# A nanobody against a PadR family regulator

The target was a transcriptional regulator of the PadR family, from Eubacteriales. The site considered here combined helical surfaces, a short loop and neighbouring strands.

Target sequence: MDNNKSNFRRGSVELMVLYLLSLRDYYGYELTQILKEQTNGVMDIPVGSLYPALYKLIDAGLISDYKMPAGKRLMRVYYHLEASGKKRLELLLKDYRETHEAINNILNYTGDEEIHE

Starting nanobody (VHH) sequence: QVQLVESGGGSVQAGGSLRLSCAASGNIDSLNFMGWFRQAPGKEREGVAALLLIVSRPYYADSVKGRFTVSLDNAKNTVYLQMNSLKPEDTALYYCAAAPSGPDLDELDPESYQYWGQGTQVTVSA

Structure prediction before any mutation:
């Protein structure tokens, strides 16, 4: 059973993955490590949860995958942001910024005046 | 297919300023980076400045930090290079370039860039 951590974390995976792929192509394990390390463990997503999310993004045409050699006999699957994925990322960034401001406005409302702080 | 058109080059005395423009057209939705490169006679093309388009994050060569500023006008699909405190060493043919992402992308490496403009000459006299 997955834990009771918030839908904020789950809903943010698409934004975070698409943004990381806007920087360069990464392979799947690399994405899990970046997400965990750069968020100080908040986005600790097991590979069993991340890969299905990546496949949904591929099926939607937002990203693609390809294989590259990783030594003598190993192949890594890399992910690449497509043009439609870049457009989706733009929309997600705008929505995130607006929602973040709106939530903070409500969290600053004191309930005592006509306008909160 | 992406087309890049540079403008704004010219001649200026040392200490002067110029602003270069690069207008992008065509299938620009696939682009993640745009950048400025330069080539002086007898030298290899080198990176000057680049921009991660989605968040307008700039990257600069050490030789231009603090003097040059790269920026984006999304409405016009145009990237600018503001060049201040110009030195004779800045004399070069300046190119605009654009790229999608890739596994070994280096923002200031010309080999990372797929599309190129024709170049605009910048000449800085002593």
């Amino acid at each position: 059973m997955d834990n009771n951590k918030s839908n904020f974390r789950r809903g943010s995976v698409e934004l975070m993955v698409l943004y990381l792929l806007s920087l360069r192509d990464y392979y799947g394990y690399e994405l899990t490590q970046i997400l965990k390390e750069q968020t100080n463990g908040v986005m600790d997503i097991p590979v069993g949860s991340l890969y299905p999310a990546l496949y949904k993004l591929i099926d939607a045409g937002l990203i693609s995958d390809y294989k590259m050699p990783a030594g003598k006999r190993l192949m890594r699957v890399y992910y690449h942001l497509e043009a439609s994925g870049k457009k989706r990322l733009e929309l997600l960034l705008k929505d995130y910024r607006e929602t973040h401001e709106a939530i903070n406005n409500i969290l600053n409302y004191t309930g005592d005046e006509e306008i909160h702080e | 297919q992406v087309q890049l058109v540079e403008s704004g080059g010219g001649s200026v005395q040392a200490g002067g300023s110029l602003r270069l423009s690069c207008a992008a057209s065509g299938n620009i939705d696939s682009l993640n980076f745009m950048g400025w490169f330069r080539q002086a006679p007898g030298k290899e093309r080198e990176g000057v400045a680049a921009l991660l388009l989605i968040v307008s994050r700039p990257y600069y060569a050490d030789s231009v930090k603090g003097r040059f500023t790269v920026s984006l006008d999304n409405a016009k699909n145009t990237v600018y290079l503001q060049m201040n405190s110009l030195k004779p060493e800045d004399t070069a043919l300046y190119y605009c370039a654009a790229a999608p992402s890739g596994p070994d992308l280096d923002e200031l490496d010309p080999e990372s860039y797929q599309y190129w403009g024709q170049g605009t000459q910048v000449t800085v006299s002593a």

Residues are numbered sequentially along each chain, not by an antibody scheme. Every structure and outcome here was a computational prediction, not a laboratory measurement. A script chose the substitutions, and each variant was made from and compared with the current lead, initially the starting design.

## Across the three binding loops

The first variant combined Ile54 to Ser in CDR2 with Pro103 to Glu in CDR3. Neither original residue had assignable contacts, because the starting design could not be placed reliably on the target. The pair was predicted to make the binder less sticky and was dropped. Placement remained uncertain, so no contacts explained the decline.

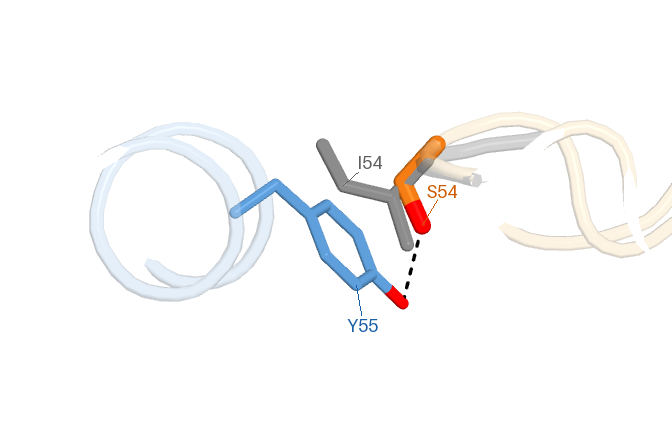
Ile54 to Ser near target Tyr55, with the old binder laid onto the new pose, the old side chain gray, the new orange and the target blue. Dashes in these pictures mark polar contacts in a single prediction; some don't hold up in repeat predictions, and the text doesn't count them.

Ser101 to Asn was tried next, at a CDR3 position that likewise had no defined partner. Modelled binding dropped, and serine stayed. Again there was no dependable structure from which to read a cause.

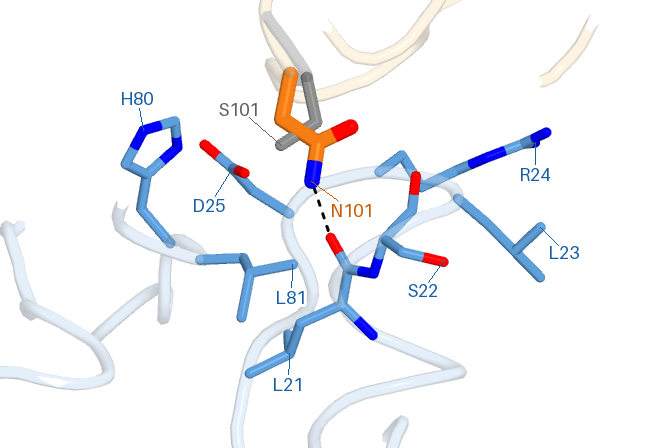
Ser101 to Asn beside target Arg24, Asp25 and His80.

In CDR1, Phe33 to Trp replaced another residue without assignable contacts. The model expected binding to rise sharply, and this variant became the current lead. The binder now took a definite position, with Trp33 lying against target Leu23 and hydrogen bonding to its backbone. The indole probably helped by offering both a broad nonpolar face and an NH donor, which phenylalanine lacks.

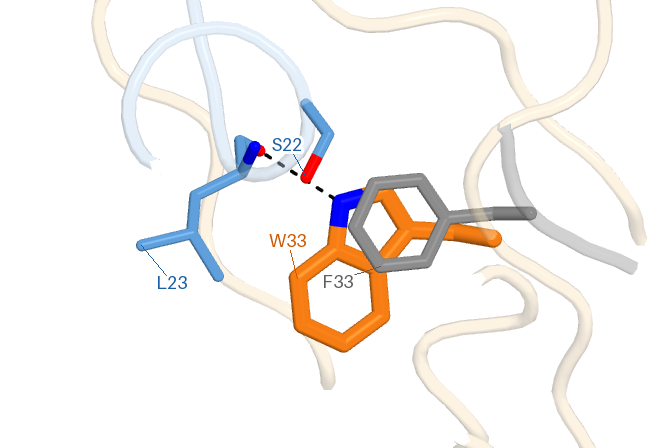
Phe33 to Trp with target Ser22 and Leu23.

## Along the target from Ser22 to Asp25

Asn32 to Ser shortened a side chain that rested on target Ser22 and hydrogen bonded to its backbone. For predicted binding this was very harmful, and asparagine was retained. The complex lost its defined arrangement, perhaps because serine was too small to reach the target.

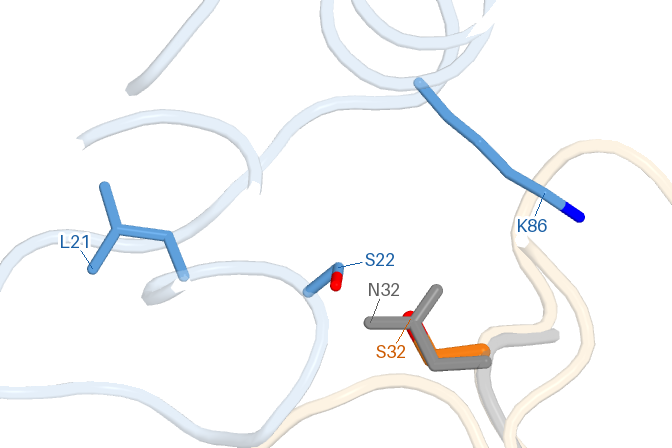
Asn32 to Ser with target Leu21, Ser22 and Lys86.

Gly102 to Asp altered a residue whose backbone hydrogen bonded to that of target Asp25. The variant was flagged for a possible large loss of affinity and set aside. No reliable placement survived. A carboxylate may have been repelled by Asp25, or the loop may have needed glycine's conformational freedom.

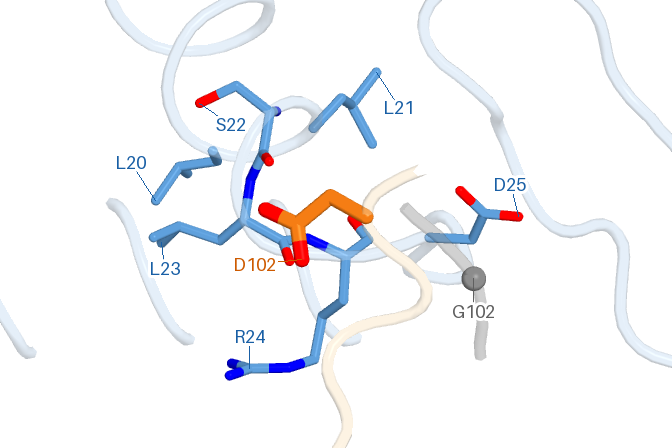
Gly102 to Asp, laid onto the earlier pose, near target Arg24 and Asp25.

Trp33 to Tyr came with Ser101 to Leu. Trp33 had engaged target Leu23, while Ser101 lay against target Arg24 and hydrogen bonded to Asp25 and His80. Computed affinity declined steeply from the current lead, which was kept. The binder could no longer be placed with confidence. Tyrosine positions its donor differently, and leucine is bulky and nonpolar, so either could have been responsible.

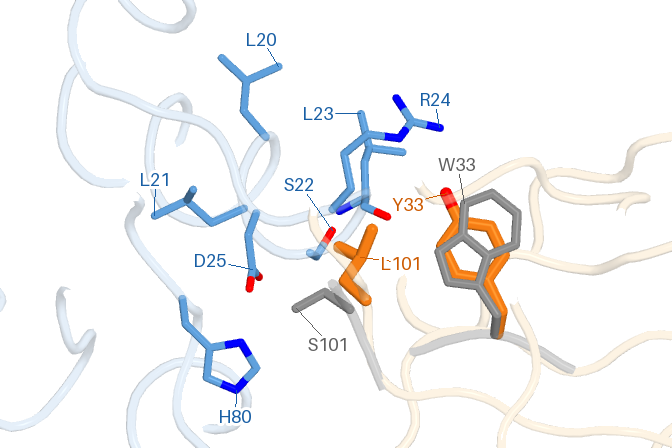
Ser101 to Leu and Trp33 to Tyr, laid onto the earlier pose, with target Leu23, Arg24, Asp25 and His80.

## CDR3 and the target strands

Pro103 to Arg was paired with Asp104 to Gly. The proline had touched target Asp25, Met68 and Tyr78, whereas the aspartate had no consistent partner. The binder became stickier in the prediction, and both substitutions were carried forward. Arg103 lay against Met68 and Tyr78 and hydrogen bonded to target Tyr66, while Gly104 made no lasting contact. The gain might have come from the new bond, a freer loop or less negative charge near Asp25.

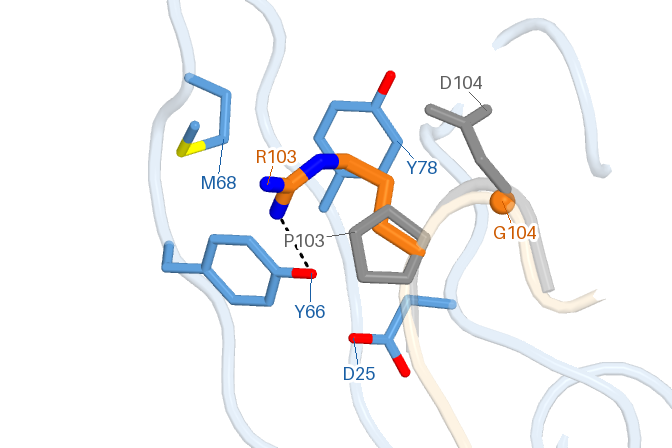
Pro103 to Arg and Asp104 to Gly with target Asp25, Tyr66, Met68 and Tyr78.

The next variant combined Pro100 to Ser, Ser101 to Gly, Glu107 to Gln and Glu111 to Asp. Ser101 had touched target Arg24 and hydrogen bonded to Asp25, His80 and the Leu21 backbone. Glu107 had formed a salt bridge with Arg24, and the other two lacked regular partners. Modelled binding rose, making this the current lead.

Ser100 only grazed target His80, Gln107 only brushed Arg24, and Gly101 and Asp111 had no persistent contacts. Arg103 also lost its bond to target Tyr66. The contacts therefore did not explain the gain, and no single substitution could be credited.

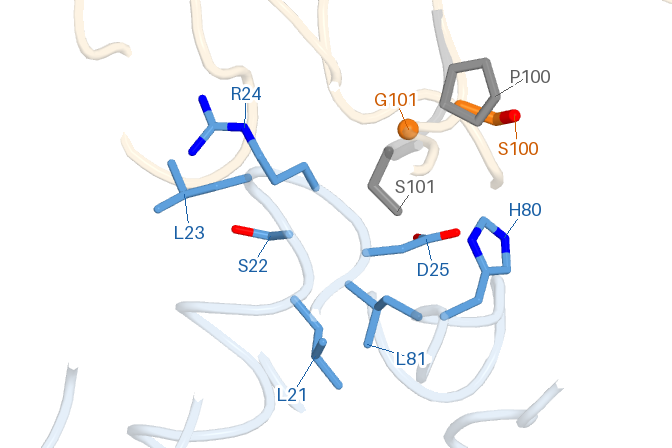
Ser101 to Gly and Pro100 to Ser near target Leu21, Arg24, Asp25 and His80.

Arg103 to Pro restored the original residue where arginine had lain against target Met68 and Tyr78. The model expected binding to hold roughly level, and the lead kept arginine. Proline touched the same two residues, and binder Gly102 gained a backbone hydrogen bond to target Asp25. Nonpolar contact thus seemed to matter more here than positive charge.

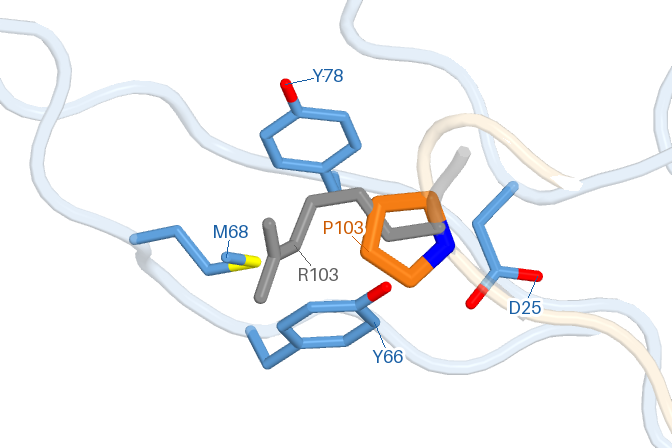
Arg103 to Pro with target Asp25, Tyr66, Met68 and Tyr78.

## The target helices and adjoining loop

Asp29 to Glu accompanied Leu31 to His. Asp29 had skimmed target Ala83, Lys86 and Lys87, and the Leu31 backbone had hydrogen bonded to Lys86. The pair was harmful to predicted binding and was not kept. Glu29 gained a salt bridge with Lys87, and His31 preserved the backbone bond, so the contacts gave no clear cause. An exposed salt bridge may have been worth less than the lost leucine.

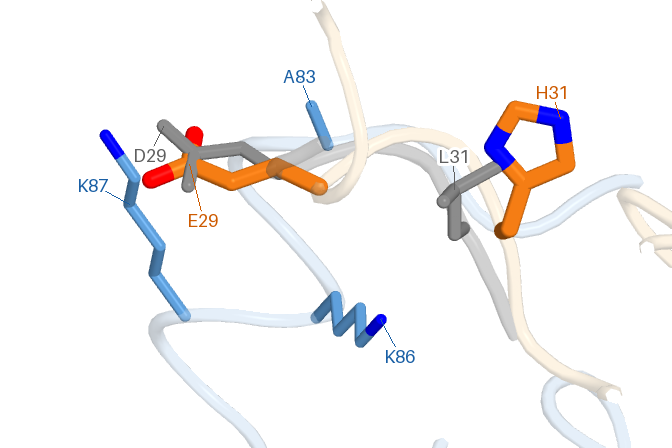
Asp29 to Glu and Leu31 to His with target Ala83, Lys86 and Lys87.

Leu31 to Val and Leu105 to Val changed residues whose backbones hydrogen bonded to target Lys86 and Arg24, respectively. The prediction flagged a possible affinity loss, leaving the lead unchanged. Both bonds persisted, and Val105 added contact with Arg24. Although the contacts did not account for the loss, valine's branching near the backbone might have strained either loop.

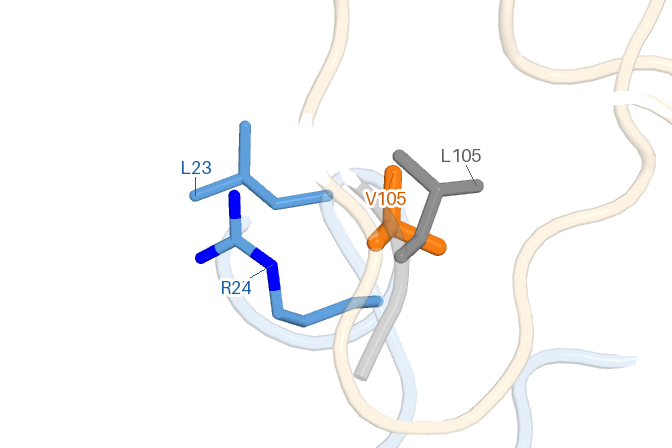
Leu105 to Val beside target Leu23 and Arg24.

Asn32 to Asp, Trp33 to Lys, Ile54 to His and Ser100 to Ala were made together. Asn32 and Trp33 had contacted target Ser22 and Leu23, and Ser100 had grazed His80. Ile54 had nestled among target Tyr19, Leu89, Glu90 and Leu93. Computed affinity fell far below that of the current lead, which stood. No definite complex emerged, plausibly because two hydrophobic contacts had been handed to polar residues, though the effects could not be separated.

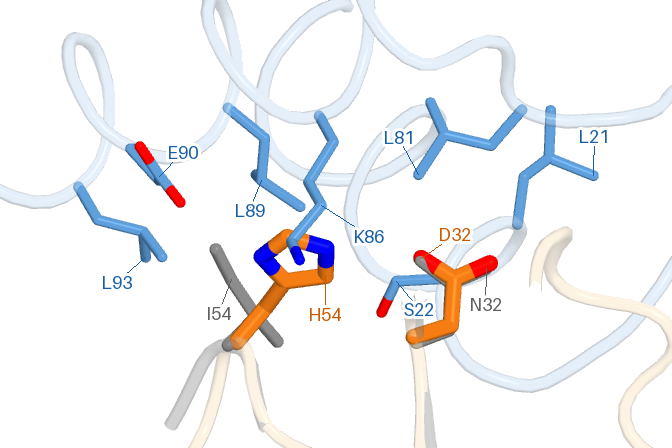
Ile54 to His and Asn32 to Asp, laid onto the earlier pose, with target Ser22, Leu89, Glu90 and Leu93.

Another variant joined Ser30 to Val, Leu31 to Gln, Asn32 to His and Leu52 to Met. The first three had respectively brushed target Ala83, bonded to Lys86 and rested on Ser22, while Leu52 had lain against target Tyr19 and Leu23. The binder was predicted to be far less sticky, and the variant was discarded. Its position became uncertain, possibly through a reshaped CDR1 or a poorer fit at position 52.

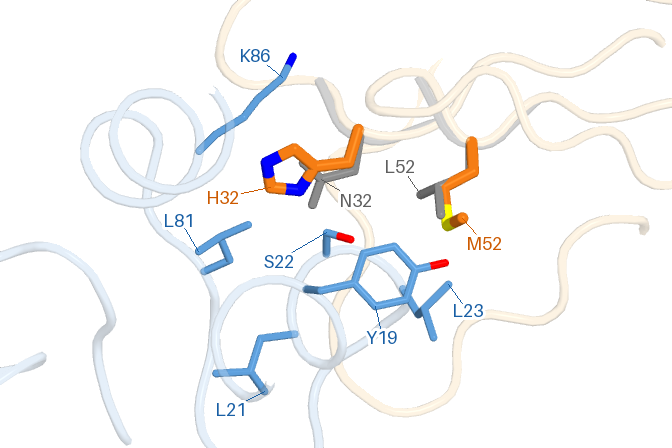
Asn32 to His and Leu52 to Met, laid onto the earlier pose, with target Tyr19, Ser22, Leu23 and Lys86.

Asn32 to Phe was tried alone, replacing the side chain that rested on target Ser22. Modelled binding held about steady, and asparagine stayed. The ring lay instead against target Leu81 and Lys86. This alternative contact probably compensated in a way that the small serine, tested in an earlier lead, could not.

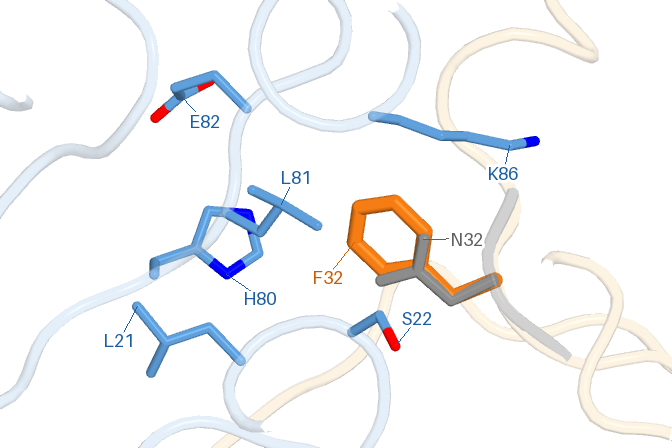
Asn32 to Phe with target Ser22, Leu81 and Lys86.

Ser30 to Arg, Leu52 to Ala, Arg57 to Ser and Leu105 to Tyr spanned all three loops. Ser30 and Arg57 had lightly touched target Ala83 and Tyr19, respectively. Leu52 had contacted Tyr19 and Leu23, and the Leu105 backbone had bonded to Arg24. The model expected binding to fall steeply, so none was kept. The binder had no trustworthy placement, and the loss of leucine's bulk at position 52 was one plausible cause among several.

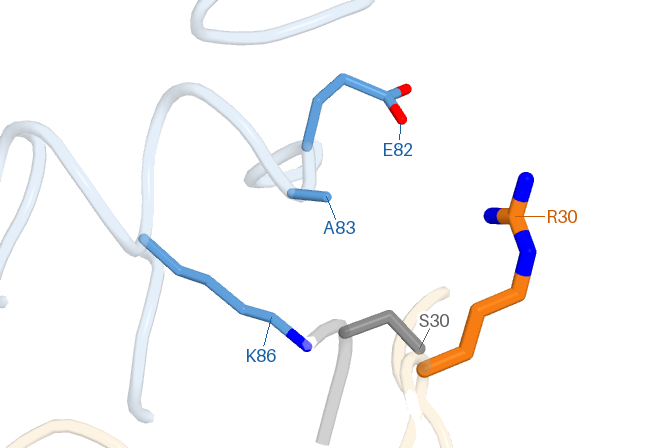
Ser30 to Arg near target Glu82, Ala83 and Lys86.

Ile54 to Glu changed only the residue seated among target Tyr19, Leu89, Glu90 and Leu93. It was very harmful to predicted binding, and isoleucine was retained. The complex became ill defined, probably because a carboxylate is costly to bury against leucines and would be repelled by Glu90.

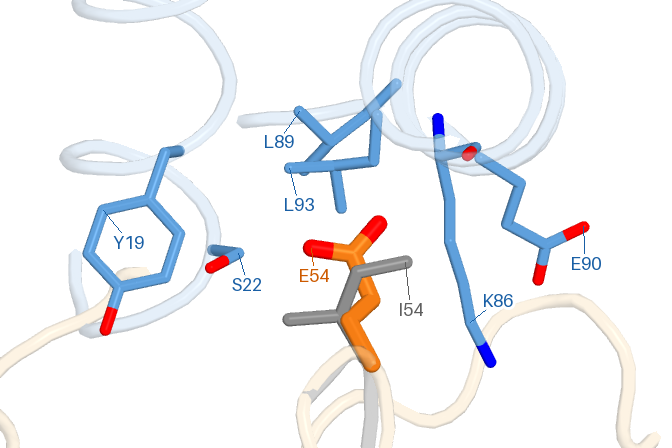
Ile54 to Glu, laid onto the earlier pose, with target Tyr19, Leu89, Glu90 and Leu93.

Asp29 to Tyr and Ser30 to Arg were combined with Leu52 to Asn and Gly102 to Asn. The first two had skimmed the target helix around Ala83, Leu52 had contacted Tyr19 and Leu23, and Gly102 had paired with the Asp25 backbone. The prediction flagged a possible large affinity loss, and the lead stood. No clear binding position remained. Polarity at position 52 or a side chain at position 102 could each have contributed.

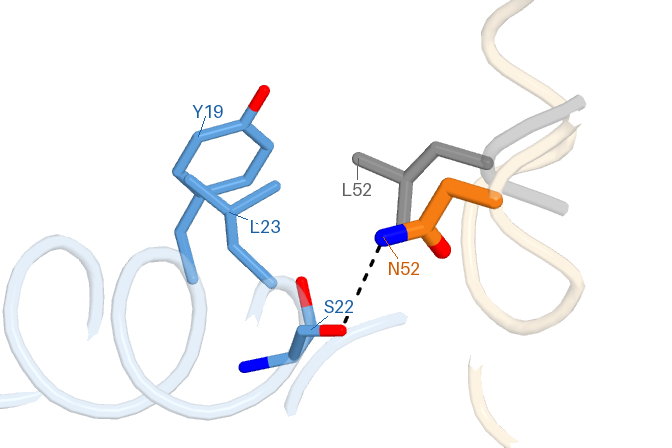
Leu52 to Asn with target Tyr19, Ser22 and Leu23.

## The interface as a whole

The best design carried Phe33 to Trp, Pro100 to Ser, Ser101 to Gly, Pro103 to Arg, Asp104 to Gly, Glu107 to Gln and Glu111 to Asp. It was predicted to bind far better than the start, with a confidently modelled interface.

Final sequence: QVQLVESGGGSVQAGGSLRLSCAASGNIDSLNWMGWFRQAPGKEREGVAALLLIVSRPYYADSVKGRFTVSLDNAKNTVYLQMNSLKPEDTALYYCAAASGGRGLDQLDPDSYQYWGQGTQVTVSA

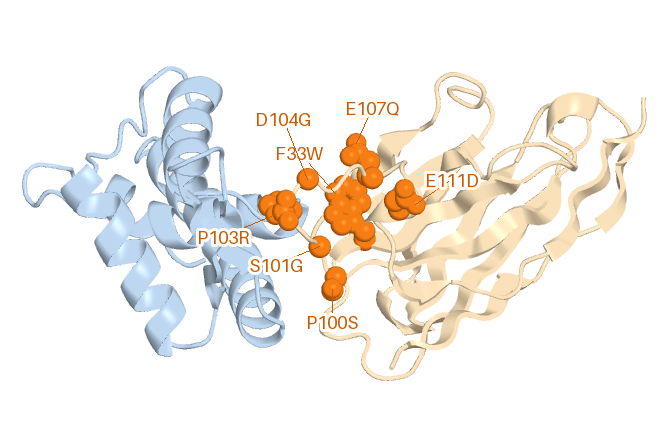
The final complex, with the target pale blue, the binder pale orange and side chains that differ from the start as orange spheres.

The predictions favored tryptophan at binder position 33, where it could both cover target Leu23 and hydrogen bond to its backbone. They favored aliphatic side chains in CDR2, with Leu52, Ile54 and Val55 gathered around target Tyr19 and Ile54 reaching Leu89 and Leu93. Binder Leu31, Gly102 and Leu105 supplied backbone hydrogen bonds to target Lys86, Asp25 and Arg24, respectively. Position 32 accepted asparagine or phenylalanine, and position 103 accepted arginine or proline against target Met68 and Tyr78.

The clearest things to avoid were glutamate at binder position 54, aspartate at 102 and serine at 32. Variants that replaced Leu31, Leu52 or Leu105 also had weaker predicted binding, though always alongside other substitutions. Added salt bridges and side-chain hydrogen bonds were not in themselves a reliable guide to what the predictions favored.